# Shaping a minibinder for a DUF2281 domain-containing protein

The target is a DUF2281 domain-containing protein from Actinomycetes, possibly a single domain of it. Its binding site spans helix, strand and loop residues, mixing hydrophobic side chains with acidic ones.

Target sequence: MTAQRQTWLVSLDLPIEAPTPAEAVAQFWDYLRELGPDELPAFVSPVEDELAMQAYVGGEQHDLDPEDDD

The binder is an 86-residue minibinder that meets this site with three helices.

Starting sequence: SRKLLTELIAVLTHIKLNLQVMGLGEEVRRVDRLFYVVLKSMKDPERSPYSDREVKRMIREARRTYRALRPLRKAAKAAQEAAAHQ

Structure prediction before any mutation:
Amino acid sequence: MTAQRQTWLVSLDLPIEAPTPAEAVAQFWDYLRELGPDELPAFVSPVEDELAMQAYVGGEQHDLDPEDDD
Amino acid sequence: SRKLLTELIAVLTHIKLNLQVMGLGEEVRRVDRLFYVVLKSMKDPERSPYSDREVKRMIREARRTYRALRPLRKAAKAAQEAAAHQ
């Protein structure tokens, strides 16, 4: 096993409408608790390479159209 | 259904990623508004404004949009790699 470990930036951007930032954060955690990794996408990229960002749902890279994988 | 909404969210995520990479902020905001409605629909299906038929249509339209964006994203990625080797 010779694969180099790499640091990944993993993020989740939920566009939440709320009257205050504190309420938006509370709703963010509600969404995470209720929906979980099987229903919410996580964004994964190498640190400092935002163009390589990919979405993962349920532990798998989400692939809209398999023929698009090149 | 939640399965359909999950698929729509995944498609919207890919579109959003491509739009963000390309710096298309107004388009990102439009996608984010739909994204938020879909999130609320997943959390509270009884208050969803969308039928399964409407969600399937939205998925098809979103896939079409993603396919149109894919070559533009590849060009943007190639330009980033060229800049990184300056």
């Amino acid at each position: 096993m010779t694969a180099q470990r790499q640091t990944w930036l993993v993020s989740l951007d939920l566009p939440i409408e709320a009257p205050t930032p504190a309420e938006a954060v509370a709703q963010f955690w509600d969404y995470l608790r209720e929906l979980g990794p099987d229903e919410l996408p996580a964004f994964v990229s190498p640190v400092e390479d935002e163009l390589a960002m990919q979405a993962y749902v349920g532990g798998e890279q989400h692939d809209l159209d398999p023929e698009d994988d090149d | 259904s939640r399965k359909l909404l999950t698929e729509l969210i995944a498609v919207l995520t890919h579109i959003k990623l491509n739009l963000q990479v390309m710096g298309l902020g107004e388009e990102v905001r439009r996608v984010d508004r739909l994204f938020y409605v879909v999130l609320k629909s997943m959390k509270d299906p009884e208050r969803s404004p969308y039928s399964d038929r409407e969600v399937k249509r939205m998925i098809r339209e979103a896939r079409r949009t993603y396919r149109a964006l894919r070559p533009l994203r590849k060009a943007a990625k190639a330009a980033q790699e060229a800049a990184a080797h300056q």

All structures and binding outcomes here come from computation, and none has been measured. Each mutant is built from, and compared with, the best design so far, called the incumbent. Mutations always refer to the binder.

## Helices 1 and 3 along the target's strands and loops

What does I9F do in helix 1, where isoleucine rests against target P41?

Result: The mutation is predicted to be neutral, and the starting design remains the incumbent. The ring keeps target P41 and reaches L14 and P15, while binder K16 forms a salt bridge with target D13. Contacts lost by binder A10 and D32 may offset these gains.

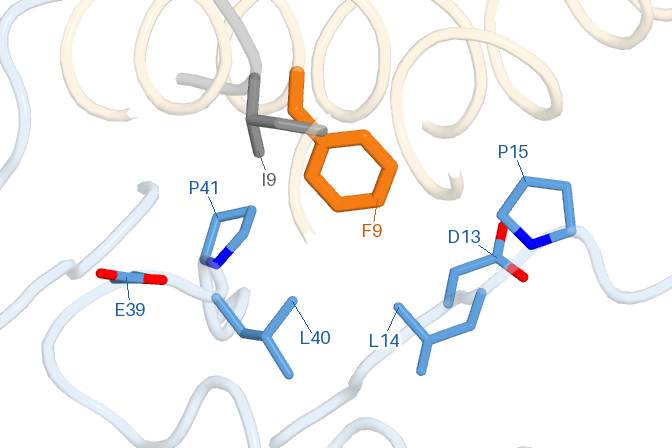
I9F near target L14, P15 and P41, with the old side chain gray, the new one orange and target residues blue. Only one of the repeated predictions is pictured each time, with dashes for its possible hydrogen bonds; the text follows the consensus of the predictions, so the two can differ.

What follows from R73A in helix 3, where arginine only grazes target L51?

Result: Computed binding goes up sharply, making this mutant the incumbent. Alanine also hardly reaches the target, but binder H14 and R63 gain hydrogen bonds to the backbones of target M53 and L64, respectively. Removing a long, charged side chain may let the nearby surfaces settle together.

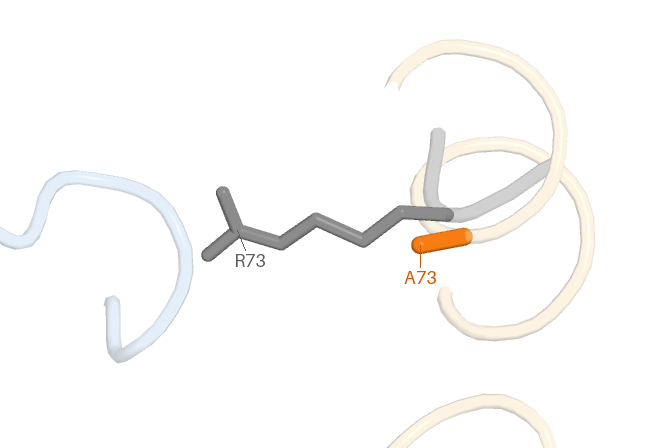
R73A, with the old binder laid onto the new pose and no target residue close enough to draw.

How does H14F fare in helix 1, where histidine touches target F43, M53 and L64 and hydrogen-bonds to the M53 backbone?

Result: Predicted affinity is about the same, so the incumbent stays. Phenylalanine adds packing against target Q54 and A55 but cannot make the hydrogen bond, and binder R70 loses its bond to the backbone of target L51. Extra packing plausibly balances the polar losses.

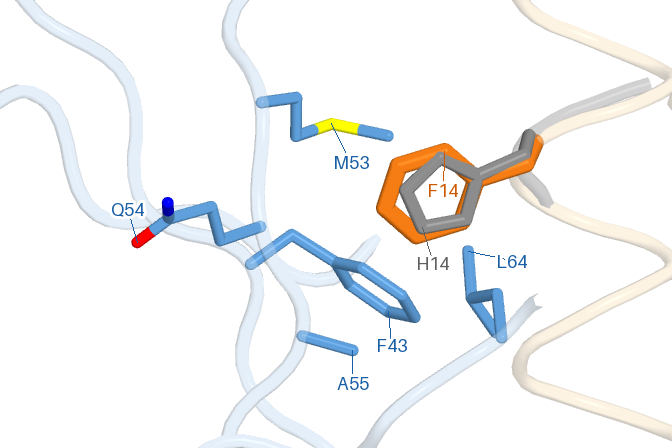
H14F among target F43, M53, Q54, A55 and L64.

What about R63I/A73Y in helix 3? Binder R63 hydrogen-bonds to the backbone of target L64 and lies against P66, while binder A73 just brushes target L51.

Result: The pair is predicted to be severely damaging and is dropped. Tyrosine bonds to the backbone of target L51, but isoleucine finds no stable partner, and binder H14 loses its hold on target F43 and M53. The missing arginine, renewed bulk at position 73, or both could be responsible.

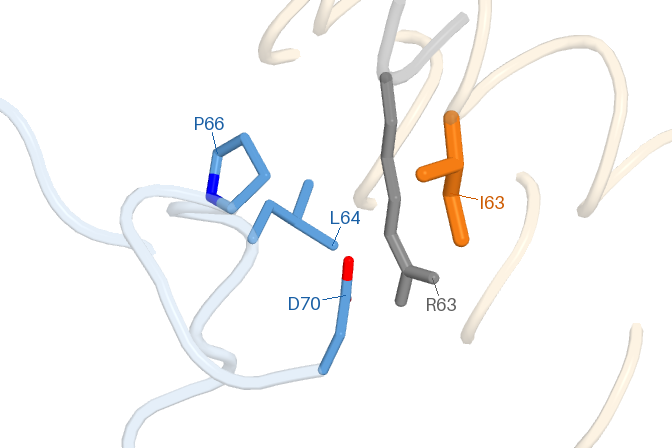
R63I beside target L64, P66 and D70.

## Helices 1 and 2 around target P15 and P41

How does the interface respond to I9M/F35W? Binder I9 touches target P41, and F35 in helix 2 covers target L14 and P15.

Result: Predicted affinity is lower, and neither mutation is kept. Methionine retains target P41, while tryptophan adds target L12 to the existing partners. These contacts do not explain the decline.

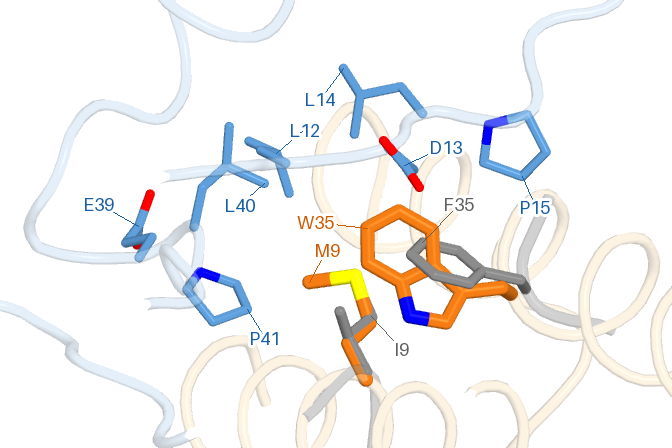
I9M/F35W with target L12, L14, P15 and P41.

What happens with T6Y/V21R in helix 1? Binder T6 meets target E39, P41 and V57 and hydrogen-bonds to the E39 backbone, while binder V21 sits against target L51.

Result: This mutant is predicted to impair binding and is set aside. Tyrosine keeps the packing without the hydrogen bond, and arginine trades target L51 for a salt bridge with E50. Binder M42 and R70 also lose contacts. The new charge pair may not repay these losses, though neither mutation is tested alone.

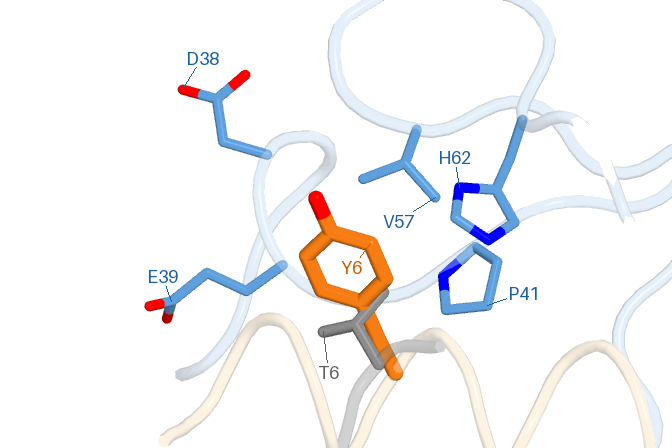
T6Y near target E39, P41 and V57.

What is the effect of D32L in helix 2, where aspartate lies against target P15?

Result: Computed binding goes down steeply, so D32 stays. The mutant cannot be placed reliably on the target, which leaves its contacts and the cause uncertain, even though leucine might seem a natural partner for proline.

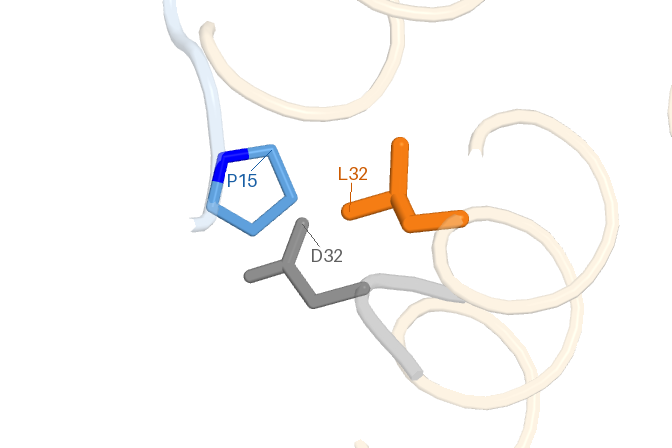
D32L beside target P15, with the mutant laid onto the earlier design's pose.

How does T13I/K43M compare? Binder T13 in helix 1 touches target F43 and M53, and binder K43 in helix 2 runs along target Y31 and E34.

Result: The combination is predicted to be deleterious, and the incumbent stands. Isoleucine keeps target F43 but loses M53, while methionine adds target L35. A poorer fit at position 13 or the loss of positive charge near target E34 could contribute.

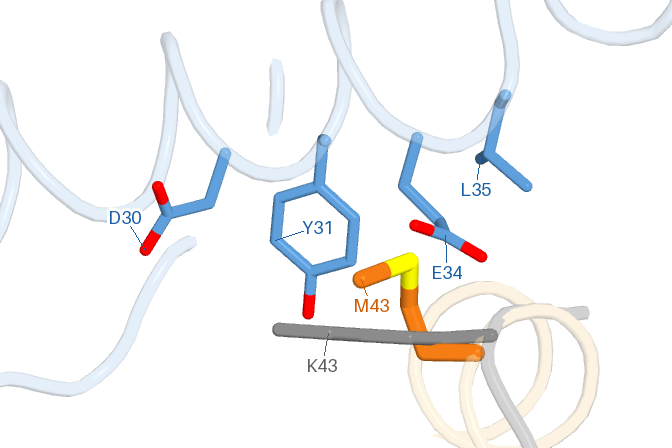
K43M with target D30, Y31, E34 and L35.

What comes of I9F/H14M? Binder I9 contacts target P41, while the histidine meets target F43, M53 and L64 and bonds to the M53 backbone.

Result: Computed binding goes down, and the pair is not carried forward. Phenylalanine spreads across target L12, L14, P41 and F43. Methionine preserves the histidine's packing but not its hydrogen bond, and binder T6, F35 and Y36 shed contacts. I9F is neutral in the starting design, so H14M or the combination is the likelier cause.

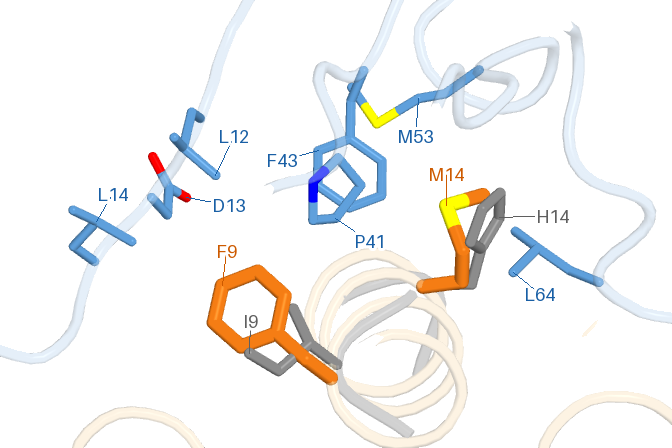
I9F/H14M among target L12, L14, P41, F43, M53 and L64.

What does R2K/I9V do in helix 1, where arginine forms a salt bridge with target E39 and isoleucine touches target P41?

Result: The pair is predicted to be tolerated, with no clear gain to displace the incumbent. Lysine keeps the salt bridge and valine still reaches target P41, suggesting that similar chemistry suffices for both contacts.

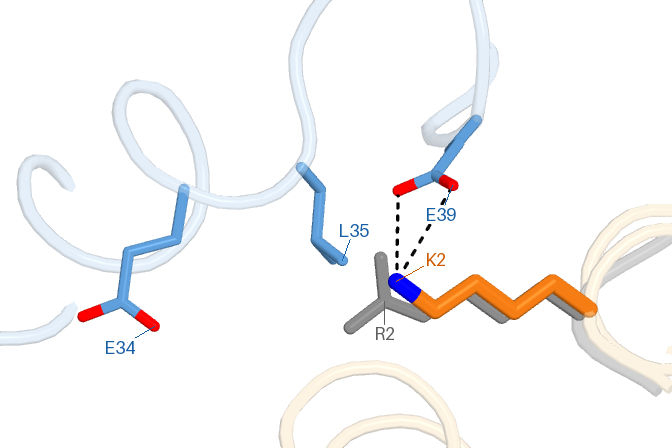
R2K near target E34, L35 and E39.

How does L39Q fare in helix 2, where leucine nestles against target L14 and Y31?

Result: Predicted affinity is far lower, so leucine is retained. Glutamine touches target L14 and P15 but leaves Y31, and binder T6, I9 and F35 lose packing too. A polar amide is probably a poor match for this hydrophobic patch.

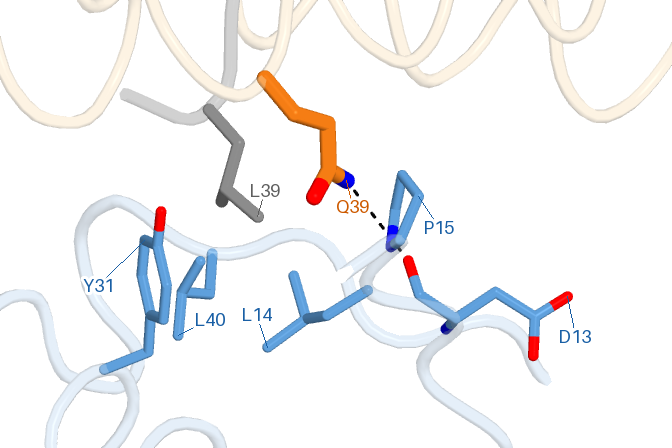
L39Q with target L14, P15 and Y31.

## The surface around target D13 and F43

What happens with I9F/F35R, given that binder I9 rests on target P41 and binder F35 on target L14 and P15?

Result: The pair is predicted to be beneficial and joins R73A in the new incumbent. Binder F9 covers target L14, P15 and P41. Binder R35 makes a salt bridge and a backbone hydrogen bond with target D13, which also pairs with binder K16, although binder H14 loses its backbone bond. The K16 bridge also appears with I9F alone, without benefit, so the gain probably involves arginine complementing the acidic loop, perhaps with F9 taking over the packing on target L14.

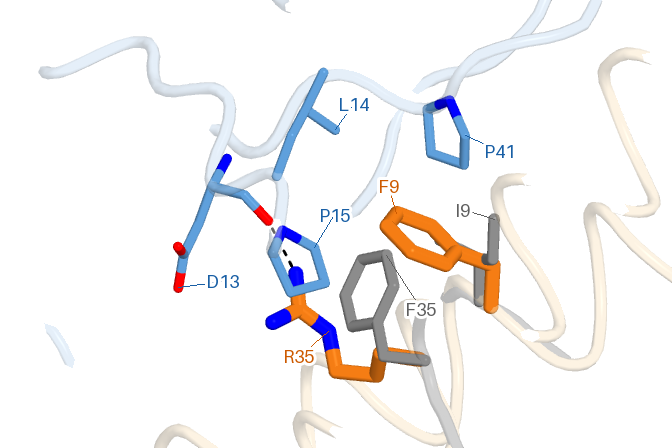
I9F/F35R beside target D13, L14, P15 and P41.

What follows from A10I in helix 1, where alanine touches target P41 and H62?

Result: This mutation is predicted to improve binding greatly, and the mutant becomes the incumbent. Isoleucine keeps both partners and extends to target F43 and A55. Binder F9 also reaches target F43, and binder Y36 bonds to the backbone of target E17. Filling spare hydrophobic space over the strands likely outweighs the losses, which include the hydrogen bond from binder T6.

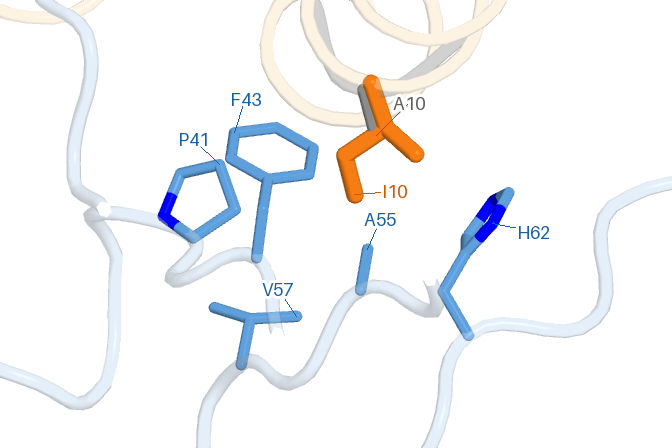
A10I among target P41, F43, A55, V57 and H62.

What is the effect of T13L, one helical turn along, where threonine now touches only target F43?

Result: The mutation is predicted to be damaging, and T13 stays. Leucine contacts target D13, F43 and M53, but binder F9 and I10 both lose target F43, and binder D32 ends up near the like-charged target D13. The larger side chain may crowd its neighbors off the ring.

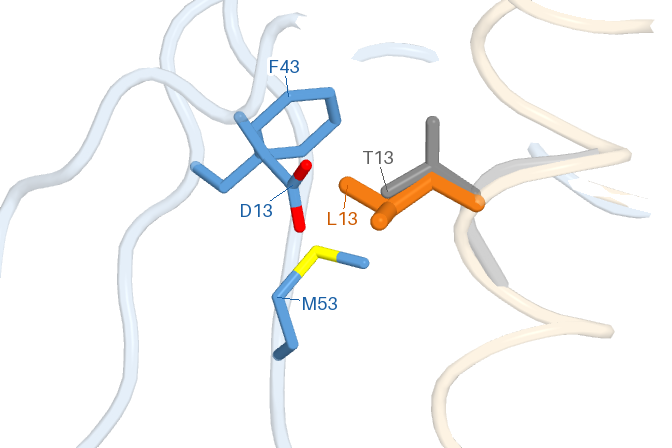
T13L with target D13, F43 and M53.

How does H14F behave in this incumbent, where histidine lies against target M53 and L64 without a hydrogen bond?

Result: Computed binding is essentially unchanged, so histidine remains. Phenylalanine adds target F43, Q54 and A55, yet wider contact at this position again brings no predicted advantage.

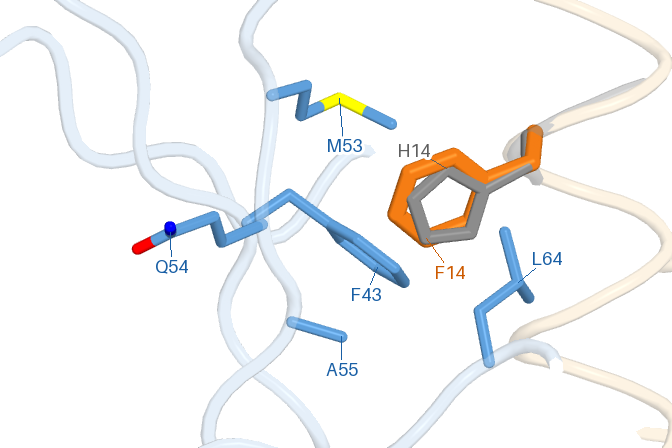
H14F beside target F43, M53, Q54, A55 and L64.

What about V11I/R35W? Binder V11 in helix 1 skims target L64, while binder R35 touches target P15 and holds D13 through a salt bridge and a backbone hydrogen bond.

Result: The pair is predicted to be strongly deleterious and is discarded. Isoleucine still scarcely meets target L64. Tryptophan lies against target D13 and P15 without either polar interaction, and binder K16 loses its salt bridge as well. Lost charge pairing with target D13 is the likeliest cause, although V11I is not tested separately.

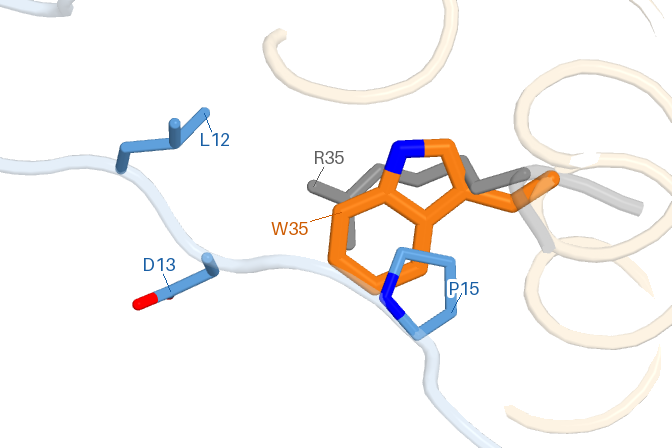
R35W near target L12, D13 and P15.

## The whole interface

The best design of the series carries I9F/A10I/F35R/R73A. Its predicted affinity is far higher than that of the start, and its interface is modelled with confidence.

Final sequence: SRKLLTELFIVLTHIKLNLQVMGLGEEVRRVDRLRYVVLKSMKDPERSPYSDREVKRMIREARRTYRALRPLAKAAKAAQEAAAHQ

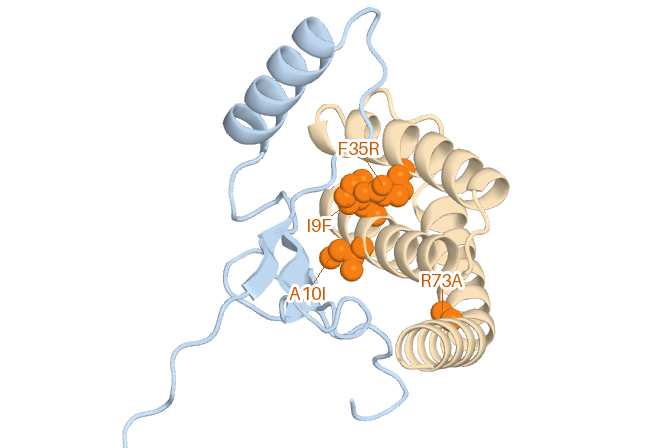
The final complex, with the target pale blue, the binder pale orange and the side chains of I9F/A10I/F35R/R73A as orange spheres.

## What this target wants from a binder

The predictions favor a hydrophobic center. Isoleucine at binder position 10 covers target P41, F43 and A55, and leucine at 39 meets target L14 and Y31. Binder position 9 accepts several hydrophobic side chains, and 14 takes histidine or phenylalanine.

Around that center, they favor positive charges facing the target's acids, especially arginine at binder position 35, alongside F9, to engage target D13. Binder R2, K16, R67 and K77 pair with target E39, D13, D65 and E50, respectively, while binder Y36, R63 and R70 hydrogen-bond to the target backbone. Binder position 73 does best as a small alanine.

The predictions argue against glutamine at binder position 39, leucine at 32 and larger hydrophobic residues at 13. Both mutants with tryptophan at 35 also have lower predicted affinity, though each carries a second mutation. Added bulk is favored where it appears to fill a gap, so judge a larger side chain by what its neighbors lose as well as by what it touches.